# Shaping a nanobody against a GAF domain protein

An aspartate on a helix of the target, a GAF domain-containing protein from Lactobacillaceae, meets the starting nanobody with a salt bridge, a hydrogen bond and the packing of a tryptophan. Much of the remaining site is lined with alanines and leucines. All structures and effects on binding described here are computer predictions, not measurements.

Target sequence: MTPIDSLLPAQLAALSEGETNPITIMANASALLFHALDAVNWAGVYLFSARTGTLDLGPFNGEVACTHIEPGKGVVGTAYAKNQALRVPDVHQFAGHIACDAASNAEIVLPLRHAGQVFGILDIDSTTFDRFSEADEQVLGKFADCLADSLDAATLAKVY

Starting nanobody: EVQLVESGGRLVRTGGSLRLSCAASGLTSSRYSLSWFRQAPGKEREVVADISWSGRIIWHADFVKGRFTISRDNAKNTVYLQMNSLKPEDTAVYYCARLVFVGRTLTYHWGQGTQVTVSS

In silico complex, binder last:
Amino acid sequence: MTPIDSLLPAQLAALSEGETNPITIMANASALLFHALDAVNWAGVYLFSARTGTLDLGPFNGEVACTHIEPGKGVVGTAYAKNQALRVPDVHQFAGHIACDAASNAEIVLPLRHAGQVFGILDIDSTTFDRFSEADEQVLGKFADCLADSLDAATLAKVY
Amino acid sequence: EVQLVESGGRLVRTGGSLRLSCAASGLTSSRYSLSWFRQAPGKEREVVADISWSGRIIWHADFVKGRFTISRDNAKNTVYLQMNSLKPEDTAVYYCARLVFVGRTLTYHWGQGTQVTVSS
């Protein structure tokens, strides 16, 4: 695997410069990840909705996906409930895995936070087992932080 | 018409310290990241550090960790590179750079550079 570019968060910042629409920012962030990373088959965002109590599908690149995920369920729901990044080398060995895309073998999820409070999950899948290293997690964690900093909470609440 | 102007480069002795500044002007948005690059004679430019618009997301290359610190003062539209424990191999032209989209292509927008020379 080619190492993930340490400046990928800077690329997101450049892509979102001057943009205030969170749907636009998330859509381009998912496209950036999907095309910049080797062996990725899905990249996208789940956002928590207080109205439904679930993590609802946001913008993404890849095959059609689960539209609602309960906190504590699957990799995404577990990361949300624990407020913690998870790096899963084999999704088929993860207890309670939700198989939204049958081609996925590895997954990394990163919390999107405002002031320490998780409001969503950045979710990236690969067809390659053990795709994501500790070094990859560090870069993608910074990417997630950059994305969260770019997303306005009040504007998101109007949609989710 | 974004302009990036570096300053502060000079001759310093091994083990010394130096602070570089990059003044940014002509920006239409406060949401921009800035990087420091360096280029030693006969070598390709290499990224040294990057800082996000909020100052919250910071990256330093392994070869400068513990010695160099990037920071910013958004009130002055200025980014700094504090360089401590300087070594002769740090001798280079240091560039401030902004990553931008031109059409669908990511491109760096460069300052003029400032020379840092570290003597034995």

Numbering runs sequentially along each chain and follows no antibody scheme. Every substitution is in the nanobody, and each candidate is built on and compared with the baseline, the best design so far.

## 1. S33D and R98Y

What happens when S33D adds a negative charge and R98Y removes a positive one? In CDR1, S33 grazes target A10 and A13, while R98 in CDR3 forms a salt bridge with target E17.

The pair is predicted to be tolerated, without gain, and is not kept. D33 rests against target A10 and Y98 hydrogen-bonds to target E17. New packing elsewhere may offset the hydrogen bonds lost by binder R31 and S54.

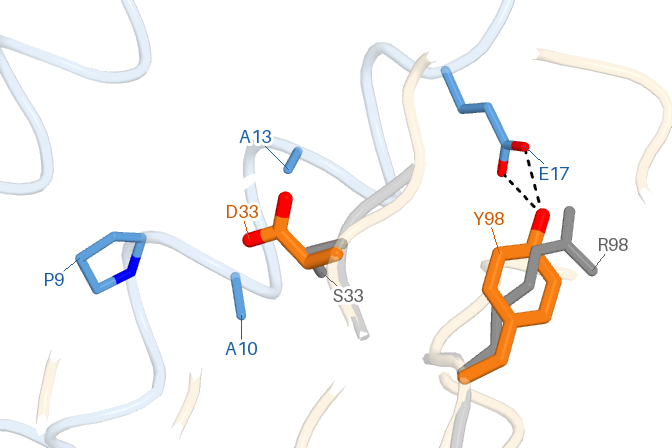
S33D and R98Y near target P9, A10, A13 and E17, with old side chains gray, new ones orange and target residues blue. These views use one predicted model apiece and draw its polar contacts as dashes; the text counts only contacts that most of the models share.

## 2. I57H

How does I57H affect CDR2? The isoleucine lies against target K142, D145 and C146.

The modelled interface deteriorates sharply, and the baseline stands. The nanobody can no longer be placed reliably, which suggests that a polar ring is a poor replacement for a branched hydrocarbon along this helix.

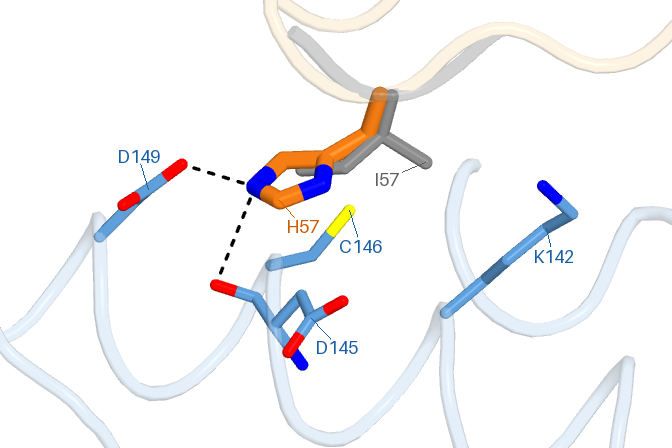
I57H beside target K142, D145, C146 and D149.

## 3. G103N

Does G103N make a difference? This CDR3 glycine has no lasting contact with the target.

The candidate outperforms the baseline in silico and replaces it. N103 makes no lasting contact either, while binder R31 loses its hydrogen bond to the target S150 backbone and binder F101 leaves target A14. The contacts do not explain the gain, though replacing glycine may restrain the loop.

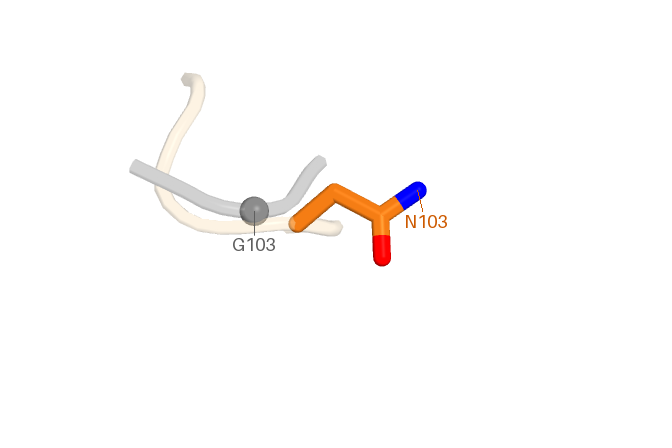
G103N, with no target residue close enough to draw.

## 4. S29T

What does the extra methyl group of S29T do? In CDR1, S29 only skims target E17 and G18.

The modelled interface is essentially unchanged, so serine stays. T29 settles against target E17, a contact that apparently adds little.

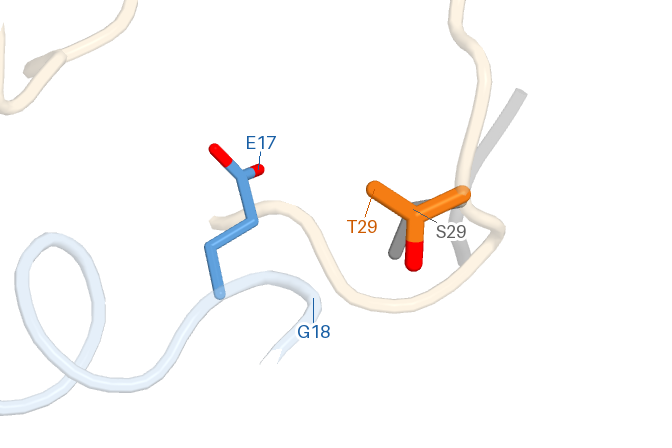
S29T next to target E17 and G18.

## 5. S33T and L106D

How do S33T and L106D fare together? Binder S33 brushes target A10 and A13, and L106 in CDR3 leans on target Q11.

They are predicted to be severely damaging and are dropped. No dependable binding arrangement emerges. Putting a charge where leucine packed is a plausible cause, but the threonine may contribute too.

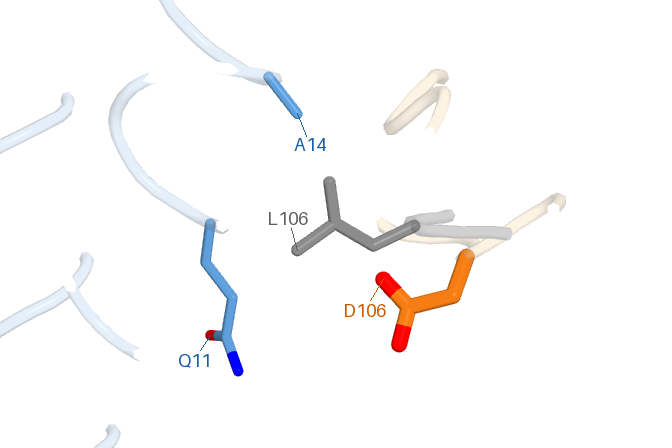
L106D, laid onto the baseline's pose, with target Q11 and A14.

## 6. S33A

What follows when S33A removes a hydroxyl? The serine has only marginal contact with target A10 and A13.

In silico, this candidate underperforms by a wide margin and is set aside. A33 still grazes target A13, so the contacts hardly account for the drop. A polar group here may support the nanobody's own loops, which would fit the aspartate tolerated in candidate 1.

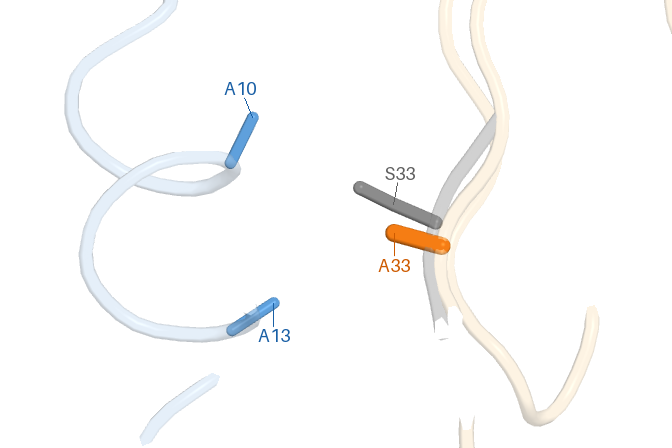
S33A facing target A10 and A13.

## 7. D50V

How does the site respond to the hydrophobic side chain of D50V? In CDR2, D50 sits against target L7.

Valine is predicted to be highly damaging, and aspartate stays. The complex has no well-defined geometry. Although valine looks a natural partner for leucine, the aspartate may make polar interactions that organize this face of the nanobody.

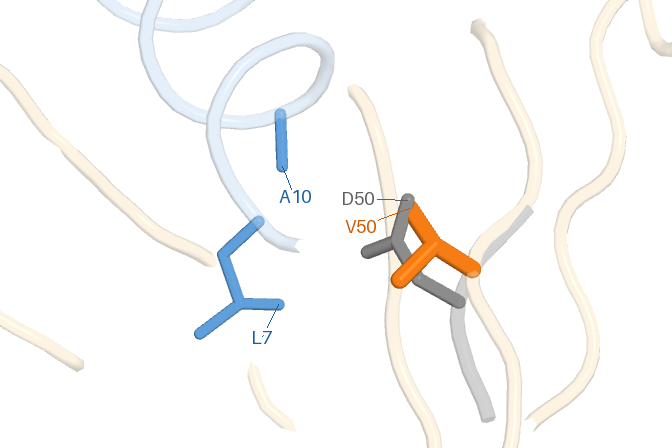
D50V near target L7 and A10.

## 8. L99E

What comes of placing an acid in CDR3 through L99E? The baseline's L99 rests on target Q11 and A14.

The modelled interface deteriorates greatly, so leucine is retained. No trustworthy placement is found, probably because a carboxylate would have to shed water against an uncharged stretch of helix.

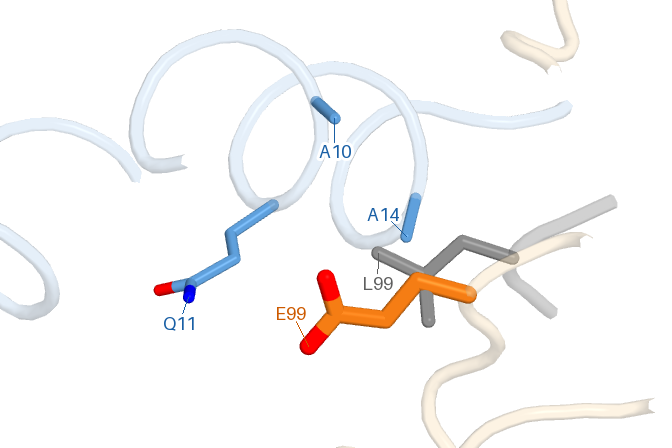
L99E with target A10, Q11 and A14.

## 9. L106A

What is the effect of shortening a side chain with L106A? The leucine contacts target Q11.

The candidate heavily underperforms in silico and is not adopted. A106 has no persistent target contact, although binder F101 regains target A14. Alanine seems too short to reach the helix.

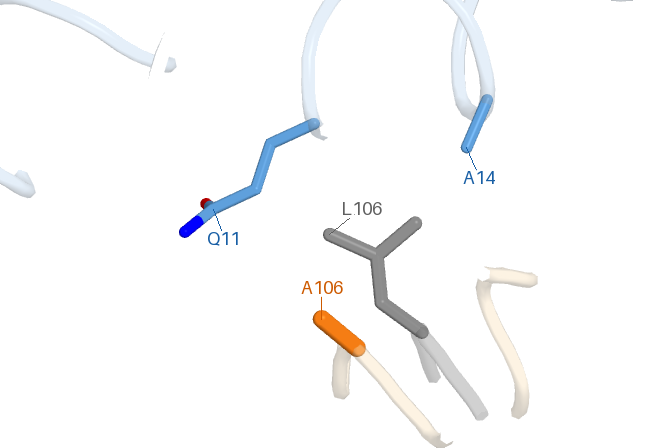
L106A opposite target Q11 and A14.

## 10. R98L and L99F

How do the neighbouring substitutions R98L and L99F play out? Binder R98 pairs with the charge of target E17, and binder L99 touches target Q11 and A14.

The combination performs on a par with the baseline in silico and is not carried forward. L98 loses the salt bridge, while F99 lies against target L7, A10 and Q11. Binder S29, S33 and W53 gain contacts as binder W59 loses its hold on target S6 and L7, so the changes may cancel.

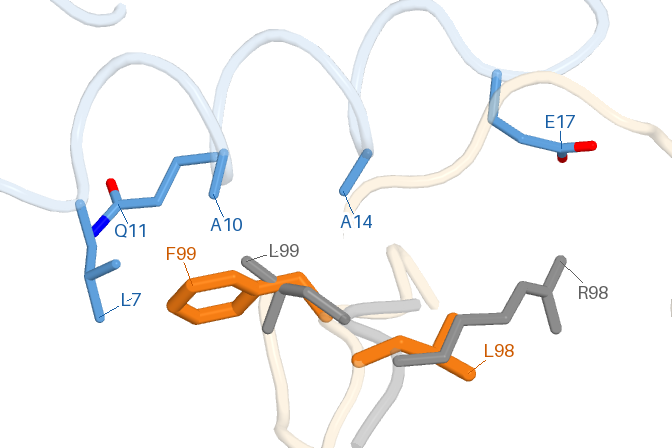
R98L and L99F among target L7, A10, Q11, A14 and E17.

## 11. D50I and R98H

What if D50I and R98H both replace charged residues? Binder D50 adjoins target L7, and binder R98 makes the salt bridge to target E17.

A large deterioration of the modelled interface leaves the baseline in place. The nanobody's position becomes uncertain. The result echoes D50V and makes isoleucine the likelier cause, though the histidine is not tested alone.

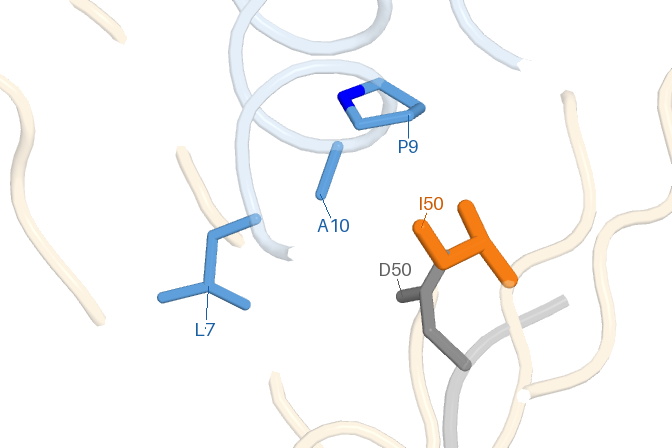
D50I beside target L7, P9 and A10.

## 12. R56H and I57R

What happens when R56H and I57R shift an arginine along CDR2? Binder R56 forms a salt bridge with target D149, and binder I57 covers target K142, D145 and C146.

The shift is predicted to be very damaging and is discarded. No convincing docked arrangement remains. Histidine probably cannot sustain the salt bridge, and R57 would bring positive charge near target K142, but these effects cannot be separated.

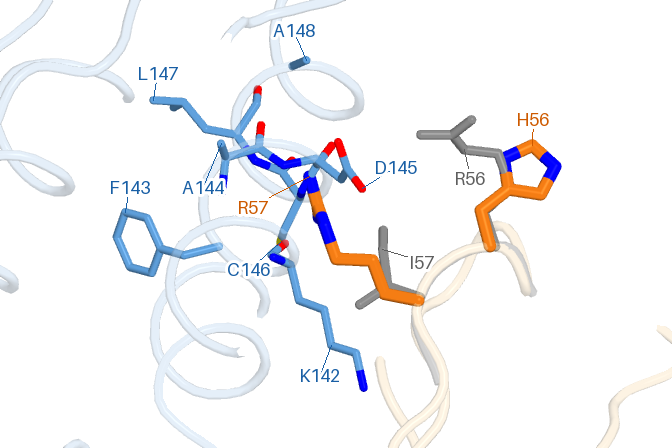
R56H and I57R, laid onto the baseline's pose, along target K142 to A148.

## 13. Y32K

How does Y32K fare near an acidic residue? The CDR1 tyrosine makes only glancing contact with target E17.

Lysine underperforms in silico, so tyrosine remains. K32 does pack against target E17 and forms a salt bridge with it. That pairing may be worth less than the support an aromatic ring gives the binder's loops.

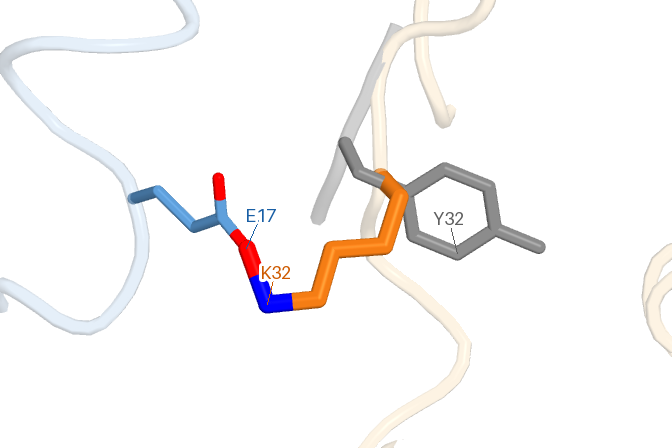
Y32K with target E17.

## 14. Y32T and D50E

What do Y32T and D50E do in combination? Binder Y32 just reaches target E17, while binder D50 meets target L7.

The modelled interface deteriorates steeply, and neither is kept. The binding geometry is left unresolved. Glutamate preserves the charge, so length may matter at position 50, but losing the tyrosine ring could also be responsible.

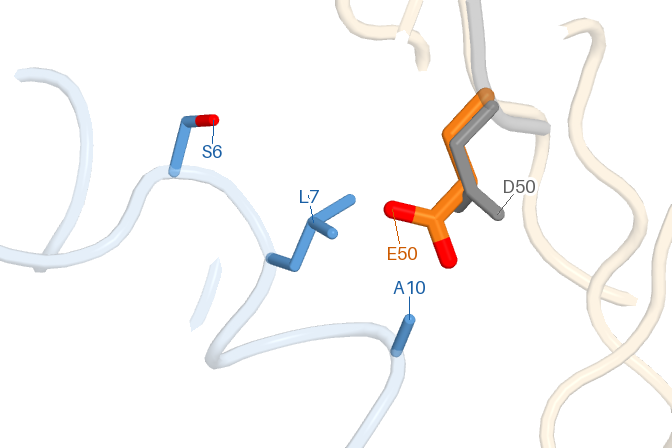
D50E near target S6, L7 and A10.

## 15. D50N and F101L

What results from D50N together with F101L? Binder D50 touches target L7, and F101 in CDR3 rests on target L15.

The pair is predicted to be damaging, and the baseline holds. N50 and L101 keep the same partners, so the contacts offer no explanation. The missing charge or the smaller hydrophobic surface could each carry a cost.

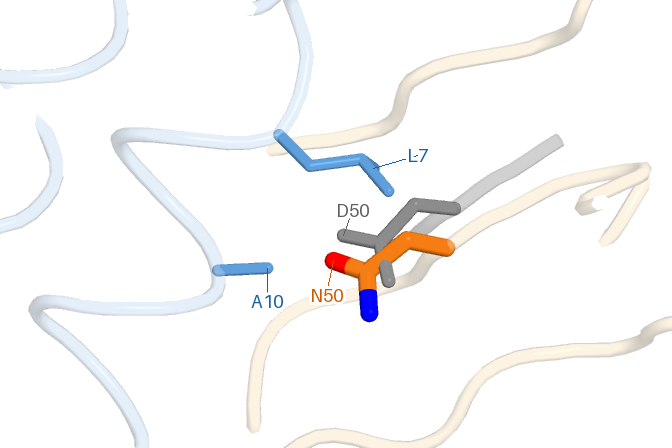
D50N alongside target L7 and A10.

## 16. S54T and L106F

How does the added bulk of S54T and L106F affect the site? In CDR2, S54 hydrogen-bonds to target D149, while binder L106 lies on target Q11.

The modelled interface improves, and both join G103N in the baseline. T54 keeps the hydrogen bond and also packs against target D149, while F106 spreads across target Q11, A14, L15 and L32. Binder R31 regains the target S150 backbone, and binder L99 regains target A10. The ring plausibly fills a largely hydrophobic patch, although neither substitution can be credited alone.

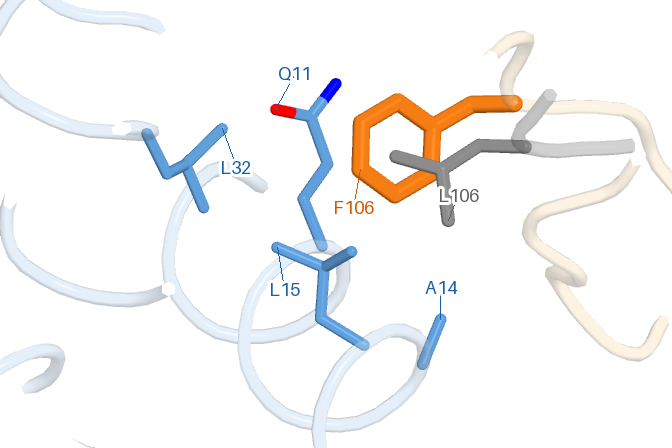
L106F with target Q11, A14, L15 and L32.

## 17. T54H

What changes when T54H introduces a ring? The threonine both packs against target D149 and hydrogen-bonds to it.

This candidate greatly underperforms in silico, and threonine is retained. H54 still touches target D149, but the hydrogen bond is gone. A short side chain with a hydroxyl seems to suit the spacing better.

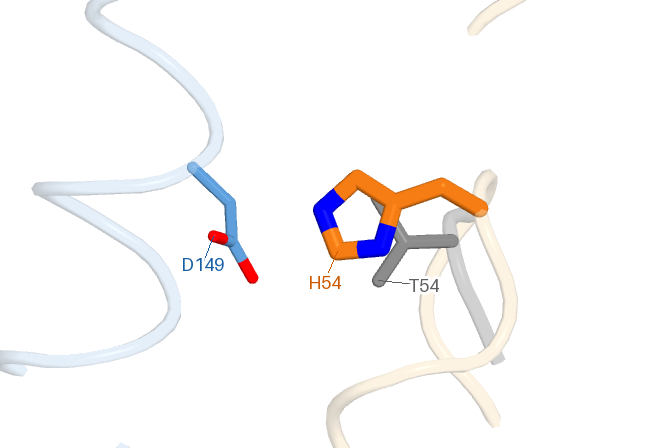
T54H next to target D149.

## 18. S52L and R98N

Where do S52L and R98N lead? In CDR2, S52 has no consistent target contact, whereas binder R98 holds its salt bridge with target E17.

The pair is predicted to be advantageous and enters the baseline. L52 nestles against target P9, A10 and C146, while N98 makes no lasting contact. Binder R31 moves its hydrogen bonding from target S150 to target S16, binder S33 meets target A10, and binder T54 lets go of target D149. The new hydrophobic packing may outweigh the lost polar contacts, though neither substitution is tested separately.

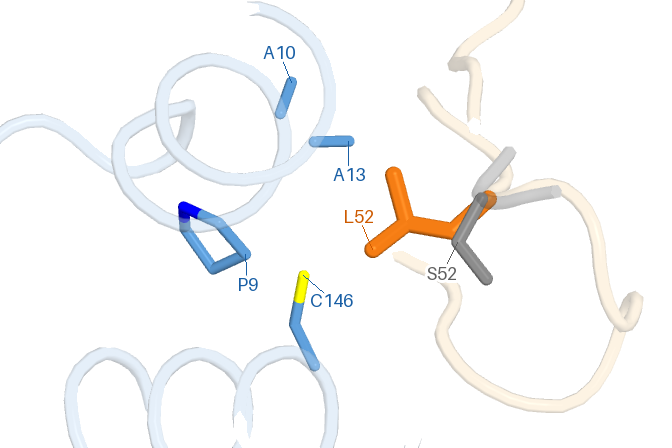
S52L among target P9, A10, A13 and C146.

## What does this target want from a binder?

The best design overall is candidate 18, which carries S52L, S54T, R98N, G103N and L106F. It far outperforms the starting nanobody in silico, and its interface is predicted with confidence.

Final sequence: EVQLVESGGRLVRTGGSLRLSCAASGLTSSRYSLSWFRQAPGKEREVVADILWTGRIIWHADFVKGRFTISRDNAKNTVYLQMNSLKPEDTAVYYCANLVFVNRTFTYHWGQGTQVTVSS

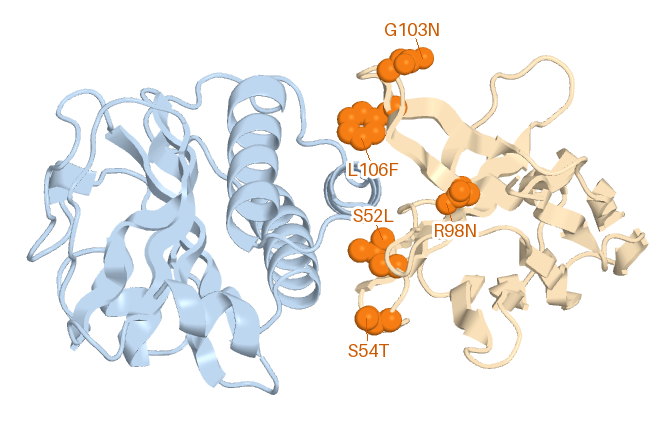
The whole final complex, with the target pale blue, the binder pale orange and side chains that differ from the start as orange spheres.

The predictions favor substantial hydrophobic side chains over the target's helices. Binder L99, F101 and F106 cover target A10, Q11, A14, L15 and L32, while binder L52, W53 and I57 gather around target C146.

Polar contacts complete the modelled interface. Binder R56 pairs with target D149, binder R31 hydrogen-bonds to target S16 and the E19 backbone, and binder W59 and the I58 backbone bond to target S6 and K142 respectively. On the nanobody, the predictions also favor aspartate at 50, tyrosine at 32 and small polar residues at 33 and 54, even where direct contacts are modest or absent.

They argue against acid at binder position 99, alanine at 33 or 106, histidine at 54 or 57, and a hydrophobic residue at 50. A salt bridge to target E17 appears optional: adding one through Y32K is predicted to be damaging, and the best design does without one.